Designing a minibinder for a DUF6922 protein

The target is a DUF6922 domain-containing protein from the Parcubacteria group. Its sequence, which may cover just one domain, is: MKNLPDDFPRSLKKYFWDTDFSKLNKNSHSQFIIGRILEYGDERAIKWLFKSFKRSEIGETIEKRRNMSPLSAHYWGLILSIPRDKILCLQQQSQNKLQKTWPH

The site is a mostly helical surface where aromatic and aliphatic side chains lie alongside charged ones. The starting binder has 82 residues and faces this surface with its first and fourth helices: NRNEKEVREFIKYIIDVAKARPDITKDENLSPKEKEIFKVIKKALKEGKSEEEIIEILKKALSEMTEDELISFAAQLIRLAR

A model of the two together, with the target as the first chain:
């Protein structure tokens, strides 16, 4: 049975506007799901995330995700004790889509 | 775990959010503890406290929060930064 388990709440559908929510799989789409909820999730979605995934999975997503806001990356890095130099979206030389929204 | 430099940088971001949103203490999605953090910042700014003084106040306040409370606060900071 490949249906989403009951522990993948339908209330999360609003965070996945650009995909077929019924085809999301917590295990095979983990980094996509984690990254979207870390960036856009409300308090309930975030609590579900930290209950449902290993800290290592969440940490890896933070390290590799390029399209995370500077505030999100700093705060989640602090909470999960991830060194700043391991978080790709905080590397100043990336010249990414932050476009000077990051001071200096 | 967390190093002092990273904690200070994070606290500076919280202060920046408070400065950017004058009505933040009225936000209905913030918990009472989260509102208190912003109330403390706004009071300190109104009193003319230096950024360094505010950082030290917030370090103490954040150290008293549980991990679950800090995670919830993160979700709010991200929402407010939008």
């Amino acid at each position: 049975m490949k249906n989403l388990p009951d522990d993948f709440p339908r209330s999360l559908k609003k965070y996945f506007w650009d995909t077929d929510f019924s085809k999301l799989n917590k295990n095979s789409h983990s980094q996509f799901i984690i990254g979207r909820i870390l960036e856009y999730g409300d308090e309930r979605a975030i609590k579900w995330l930290f209950k449902s995934f290993k800290r290592s999975e969440i940490g890896e997503t933070i390290e590799k995700r390029r399209n995370m806001s500077p505030l999100s990356a700093h705060y989640w890095g602090l909470i999960l004790s991830i060194p700043r130099d391991k978080i790709l979206c905080l590397q100043q030389q990336s010249q990414n889509k932050l476009q000077k929204t990051w001071p200096h | 775990n967390r190093n002092e430099k990273e904690v200070r940088e994070f606290i500076k971001y919280i202060i920046d959010v408070a400065k950017a949103r004058p009505d933040i203490t009225k936000d209905e999605n913030l918990s009472p503890k989260e509102k208190e953090i912003f109330k403390v910042i706004k009071k300190a700014l109104k009193e003319g406290k230096s950024e360094e003084e505010i950082i030290e106040i917030l370090k103490k306040a954040l150290s008293e929060m549980t991990e679950d409370e800090l995670i919830s606060f993160a979700a709010q900071l991200i929402r407010l930064a939008r």

All contacts and effects on binding here are estimated from modeled structures, and none has been tested in the laboratory. Each step mutates the best design so far, called the incumbent, and is judged against it.

What happens when Lys35, in the binder's second helix, is mutated to Arg? Predicted binding stays about the same. Neither side chain makes a lasting contact with the target, so trading one positive charge for another has little to act on. The starting design remains the incumbent.

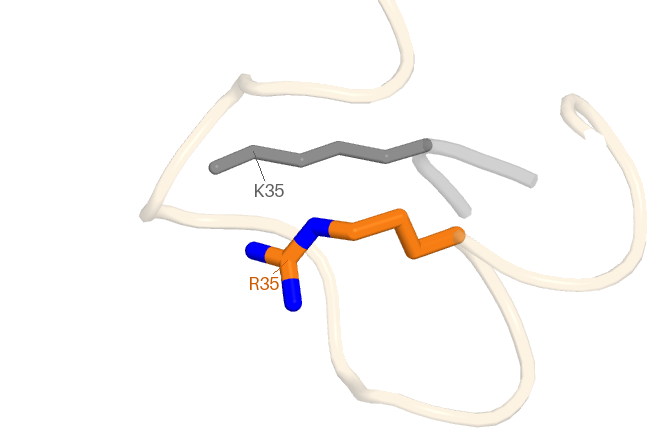
Lys35 to Arg, with the old side chain gray and the new one orange; target residues, blue in close-ups, are too distant to appear here. The close-ups each come from a single predicted structure, whose polar contacts are dashed; some don't hold up in repeat predictions, and the text doesn't count them.

How does the binder respond to Arg2 to Tyr, in its opening loop? The mutation is predicted to be harmless but no help, and is not kept. Arginine only grazes the target's Leu78, Ile79 and Ser81, while tyrosine rests against Leu78, a contact apparently too modest to matter.

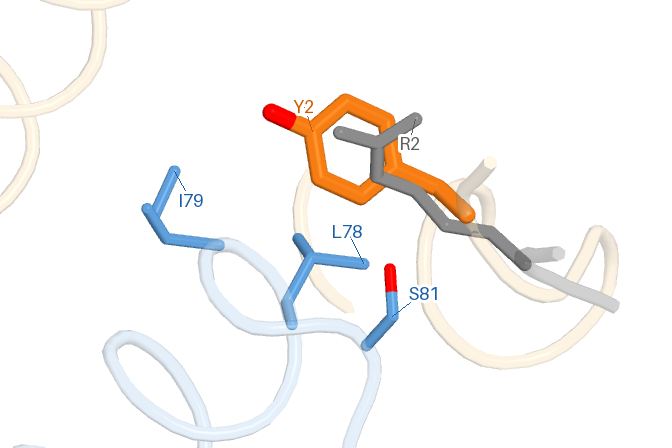
Arg2 to Tyr, beside target Leu78, Ile79 and Ser81.

What about Lys5 to Ala together with Tyr13 to Leu, both in the first helix? The pair is predicted to boost binding and joins the incumbent. Position 5 has no stable target contact in either form. At position 13, tyrosine merely brushes the target's Leu71, whereas leucine packs against its His74 and Tyr75. A better hydrophobic fit against those rings is the likely explanation, though the two mutations are not tested separately.

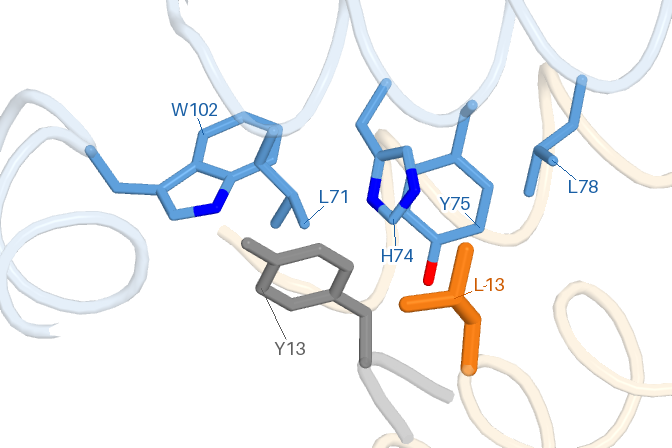
Tyr13 to Leu, with target Leu71, His74, Tyr75, Leu78 and Trp102.

How does Glu6 to Tyr, also in the first helix, fare? This is a poorer predicted binder and is discarded. In the incumbent, Glu6 lies against the target's Ser81 and hydrogen-bonds to it. Tyrosine packs against Ser81 and nearby Leu78 but lacks the bond, suggesting that added surface does not repay the lost polar contact.

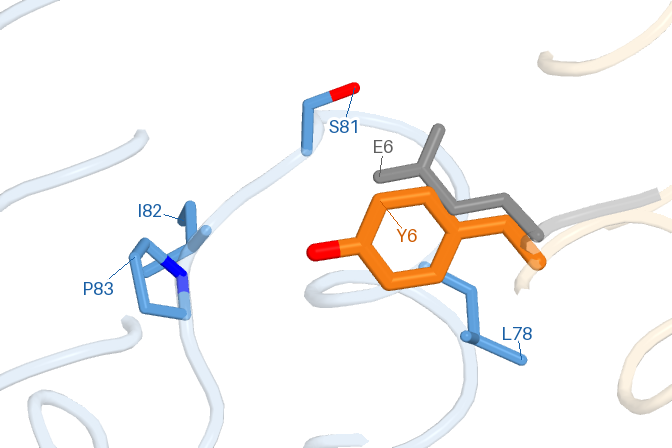
Glu6 to Tyr, near target Leu78, Ser81, Ile82 and Pro83.

And if the mutation is Glu6 to Asp? It is predicted to diminish binding, so glutamate stays. Aspartate keeps the negative charge and touches the target's Leu78, but loses both the packing and the hydrogen bond with Ser81. Being one carbon shorter, it probably cannot reach.

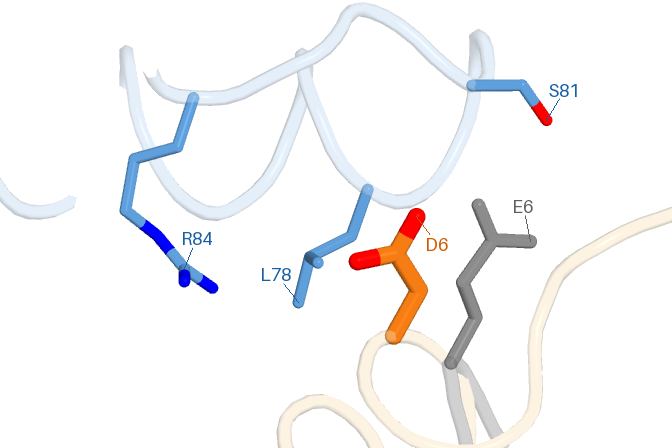
Glu6 to Asp, with target Leu78, Ser81 and Arg84.

What does Glu67 to Val do in the fourth helix? It is predicted to be very harmful and is rejected. Glutamate forms a salt bridge with the target's Arg55, which the short, uncharged valine hardly reaches. Binder Phe10 also loses contact with target Tyr75, and binder Leu13 with target His74. A salt bridge from binder Glu9 to target Arg84 and packing of binder Ala81 against Tyr75 appear, but seemingly cannot compensate.

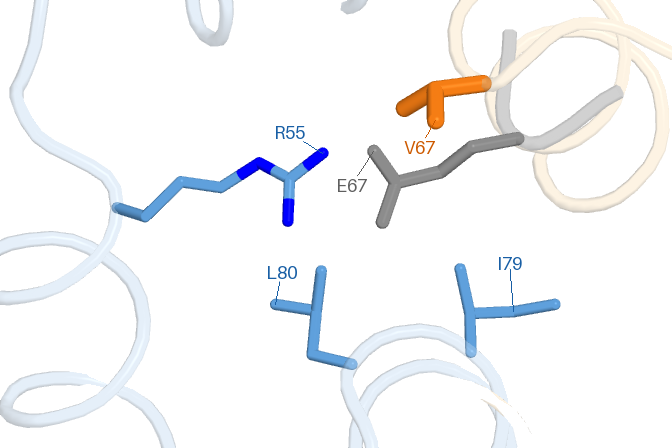
Glu67 to Val, beside target Arg55, Ile79 and Leu80.

Back in the first helix, what comes of Glu6 to Ala? The result is a poorer predicted binder, and the incumbent stands. Alanine gives up the target's Ser81 and only skims Leu78, while binder Phe10 slips off target Tyr75. Every replacement tried for Glu6 loses the Ser81 hydrogen bond, which points to that bond as the reason glutamate is preferred.

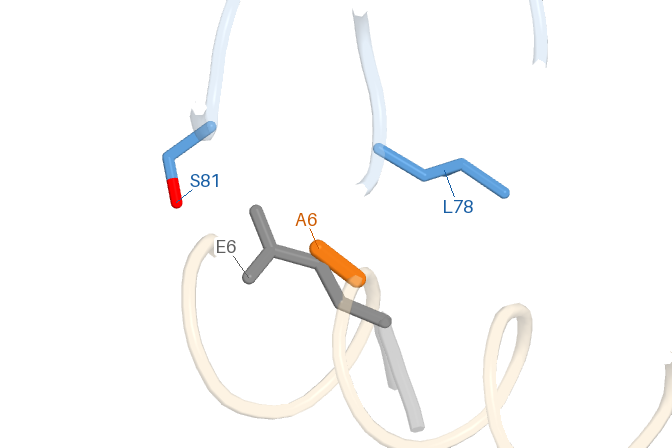
Glu6 to Ala, with target Leu78 and Ser81.

How does Arg2 to Met play out in the opening loop? It is predicted to be helpful and is carried forward. The incumbent's arginine has no settled contact, but methionine lies against the target's Leu78 and Ile79, and binder Phe10 gains contact with Leu78 too. A flexible, nonpolar chain may suit this greasy patch better than charged arginine or the stiffer tyrosine, which engages only Leu78.

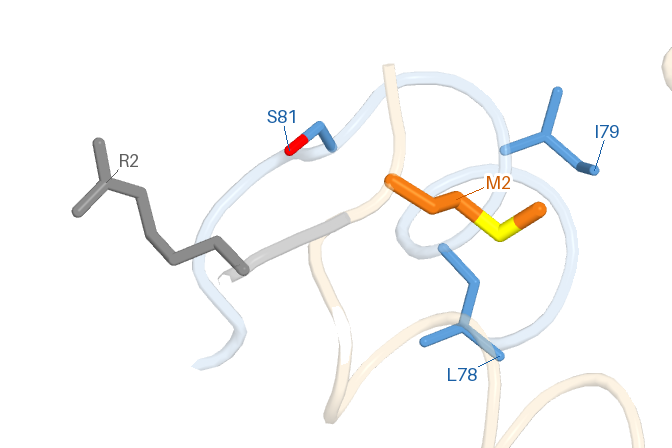
Arg2 to Met, with the old binder overlaid on the new pose, near target Leu78, Ile79 and Ser81.

What follows from Leu13 to Trp in the first helix plus Leu77 to Tyr in the fourth? Together they are predicted to diminish binding sharply, and neither is kept. In the incumbent both leucines touch the target's Tyr75, and Leu13 also meets its His74. The mutant cannot be placed reliably on the target, so its contacts are unknown. The larger rings may crowd Tyr75, but either mutation could be responsible.

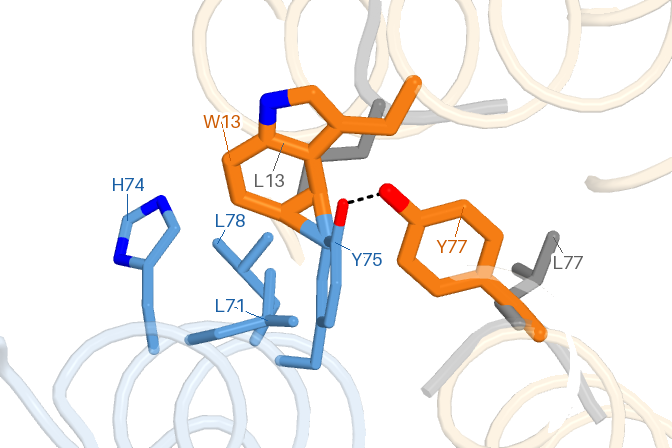
Leu13 to Trp and Leu77 to Tyr, with target Leu71, His74, Tyr75 and Leu78.

What about Leu77 to Ala on its own? This better predicted binder becomes the incumbent. Alanine still touches the target's Tyr75, and binder Ala74 now does too, although binder Glu9 loses its contact with target His74. The smaller side chain plausibly lets the fourth helix settle closer around the tyrosine.

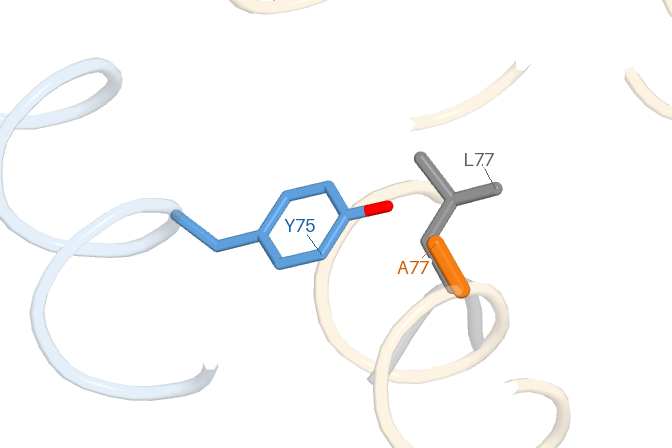
Leu77 to Ala, beside target Tyr75.

Does Asn3 to Ser, in the opening loop, change anything? It is predicted to be neutral, and asparagine stays. Neither of these small polar residues holds a contact with the target, even though the neighboring Met2 does.

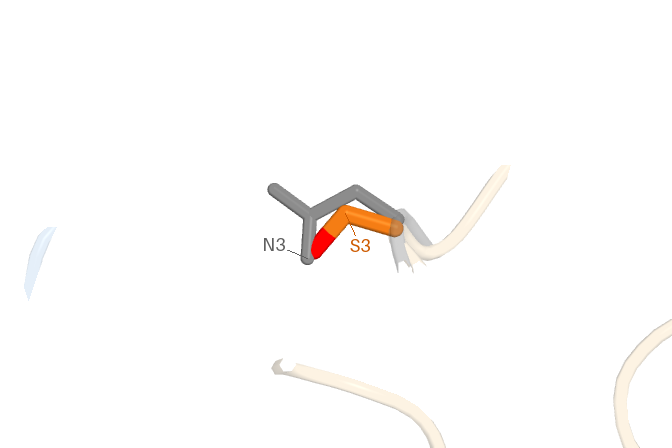
Asn3 to Ser, with no target residue near enough to draw.

Where does Ile14 to Tyr, in the first helix, lead? It gives a much poorer predicted binder and is dropped. Isoleucine packs against the target's Tyr75, while the new tyrosine finds no steady partner. Binder Ala74 and Ala77 also lose Tyr75, and Leu13 loses target His74, so the bulky ring seems to disturb the whole cluster. New hydrogen bonds from binder Glu9 to His74 and from binder Arg82 to the backbone of target Glu39 do not rescue it.

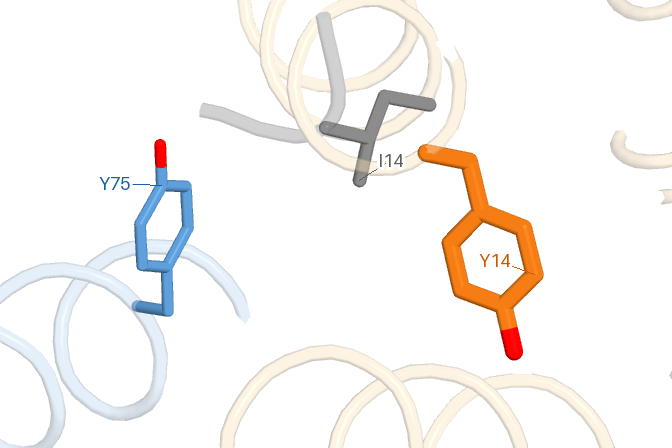
Ile14 to Tyr, with target Tyr75.

What is the effect of Ala81 to Leu, at the end of the fourth helix? The mutation is predicted to diminish binding greatly, so alanine remains. Leucine packs against the target's Leu71, which alanine scarcely meets, and the backbone of binder Leu13 gains a hydrogen bond to target Tyr75. Binder Met2 loses target Ile79, but these contacts do not explain so large a drop.

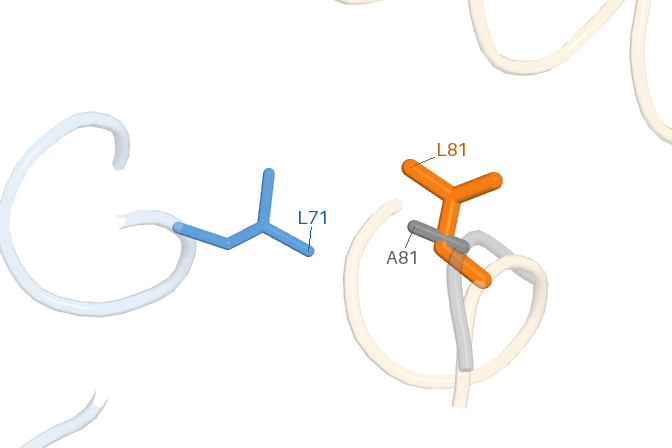
Ala81 to Leu, beside target Leu71.

How does the fourth helix take Ser72 to Tyr? It is predicted to be harmful and is set aside. Serine touches and hydrogen-bonds to the target's Glu43; tyrosine spreads over Glu43, Ile46 and Lys47 without that bond. Binder Glu34 also ends up near the like-charged Glu43, and binder Glu6, Phe10 and Leu13 lose packing with target Ser81, Leu78 and His74, respectively. The missing bond, the repulsion and the loosened first helix may all contribute.

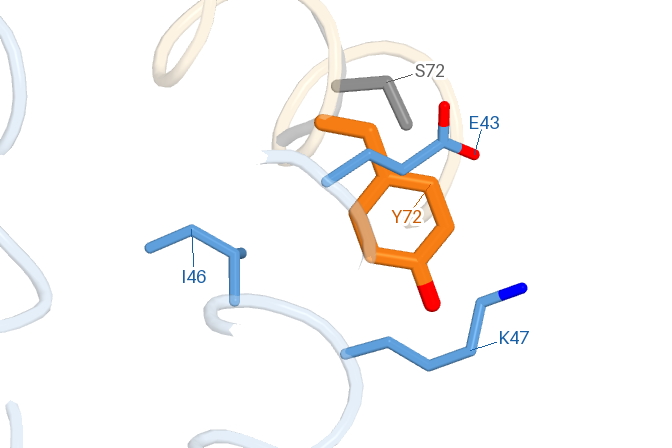
Ser72 to Tyr, with target Glu43, Ile46 and Lys47.

Suppose Leu13 to Val is combined with Gln76 to Asn in the fourth helix: what then? The design is a far poorer predicted binder, and both mutations are dropped. Valine keeps the target's Tyr75 but loses His74, and binder Met2 loses target Ile79. Position 76 only grazes target Glu43 either way. Valine's shorter reach is a reasonable suspect, although the pairing leaves the cause open.

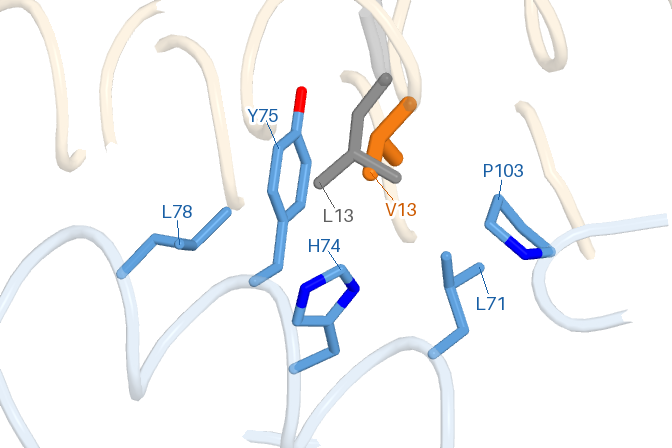
Leu13 to Val, among target Leu71, His74, Tyr75, Leu78 and Pro103.

What does Ile14 to Ser do in the first helix? It is predicted to boost binding and enters the incumbent. Where isoleucine offers the target's Tyr75 nonpolar packing, serine hydrogen-bonds to it through both backbone and side chain. Binder Val17 gains target Leu71, and binder Ile71 gains target Ile79 as Met2 lets go of it. A small polar residue probably satisfies the polar side of Tyr75 without the bulk that tyrosine brings to position 14.

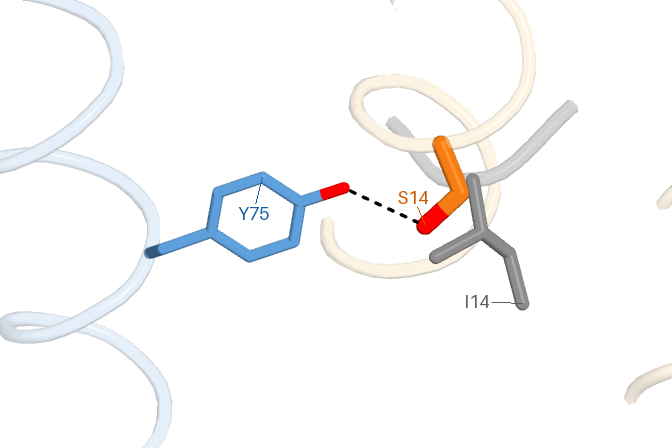
Ile14 to Ser, beside target Tyr75.

How does Ala75 to Leu, in the middle of the fourth helix, compare? Predicted binding is essentially unchanged, and alanine is retained. Alanine touches the target's Trp76; leucine adds Asp42, Glu43 and Ile46, but binder Ile71 loses its own contact with Ile46. That trade, and the poor match between a greasy side chain and acidic neighbors, may cancel any gain.

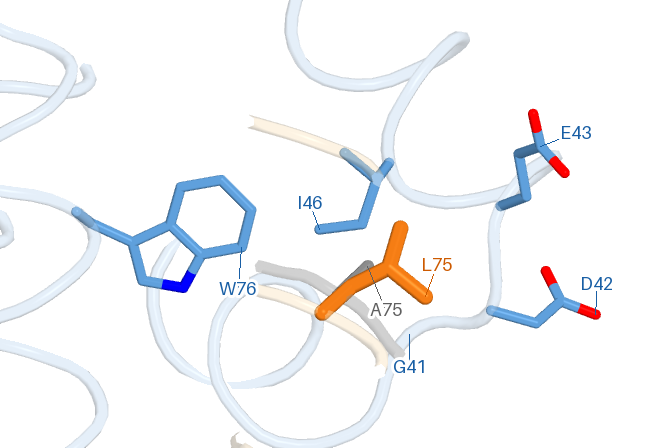
Ala75 to Leu, with target Gly41, Asp42, Glu43, Ile46 and Trp76.

What happens with Glu9 to Asp in the first helix? It is predicted to be harmless, with no advantage that would displace the incumbent. Both residues lean on the target's Leu78, and aspartate adds a salt bridge to its Arg84. Binder Ile71 meanwhile loses target Ile79, which could offset the new charge pair.

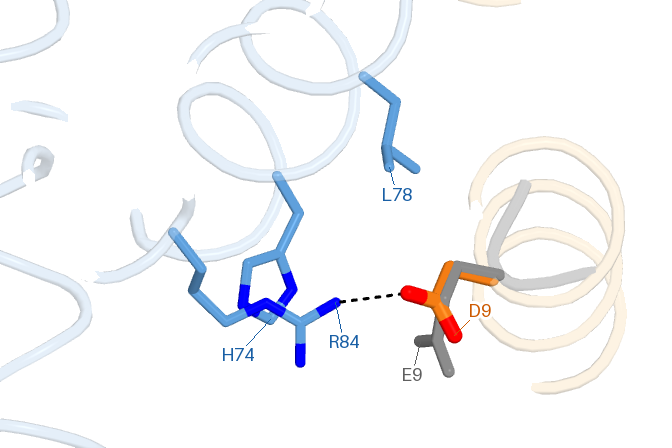
Glu9 to Asp, near target His74, Leu78 and Arg84.

And what of Asp16 to Ser in the first helix with Ala81 to Tyr in the fourth? The pair is predicted to make little difference and is not adopted. Position 16 has no persistent contact in either form, while tyrosine rests against the target's Leu71, which alanine only brushes. Leucine makes the same contact yet fares much worse, so size alone is an unlikely explanation at position 81, though both the incumbent and the accompanying mutation differ here.

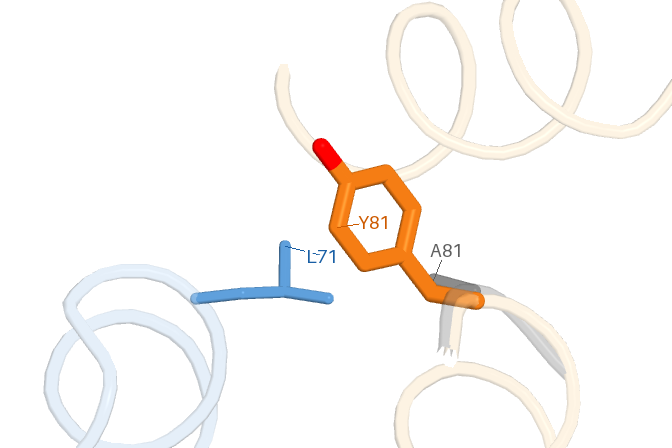
Ala81 to Tyr, beside target Leu71.

The best design overall carries Arg2 to Met, Lys5 to Ala, Tyr13 to Leu, Ile14 to Ser and Leu77 to Ala. It is a far better predicted binder than the start, with a confidently modeled interface. Its sequence is: NMNEAEVREFIKLSIDVAKARPDITKDENLSPKEKEIFKVIKKALKEGKSEEEIIEILKKALSEMTEDELISFAAQAIRLAR

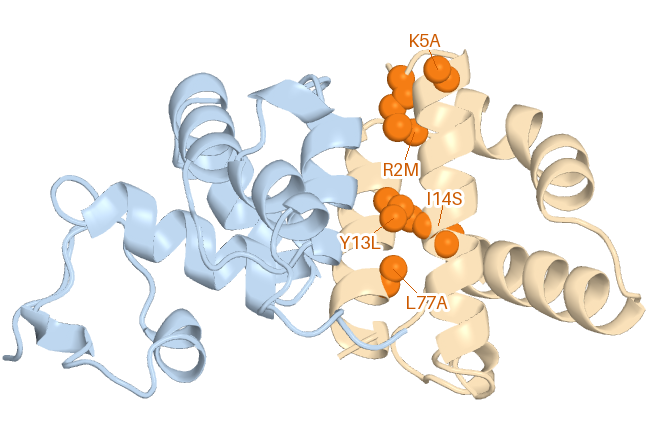
The final complex, with the target pale blue, the binder pale orange and the side chains that differ from the start as orange spheres.

What, then, does this target want? The predictions favor a close fit around its Tyr75, with leucine at binder position 13 also reaching target His74, a small hydrogen-bonding serine at 14, and alanine at 77. They favor flexible, nonpolar methionine at position 2 beside target Leu78. Binder Phe10, Val17, Leu70, Ile71, Ala74 and Ile78 supply further hydrophobic packing, and Arg82 hydrogen-bonds to the backbone of target Glu39, though none of these is varied.

Among the polar contacts, the predictions favor glutamate at binder position 6 for target Ser81, glutamate at 67 for target Arg55, and serine at 72 for target Glu43. They argue against tyrosine at 14, leucine at 81, large aromatics at 13 and 77 together, valine at 13 paired with asparagine at 76, and giving up those polar contacts for extra packing.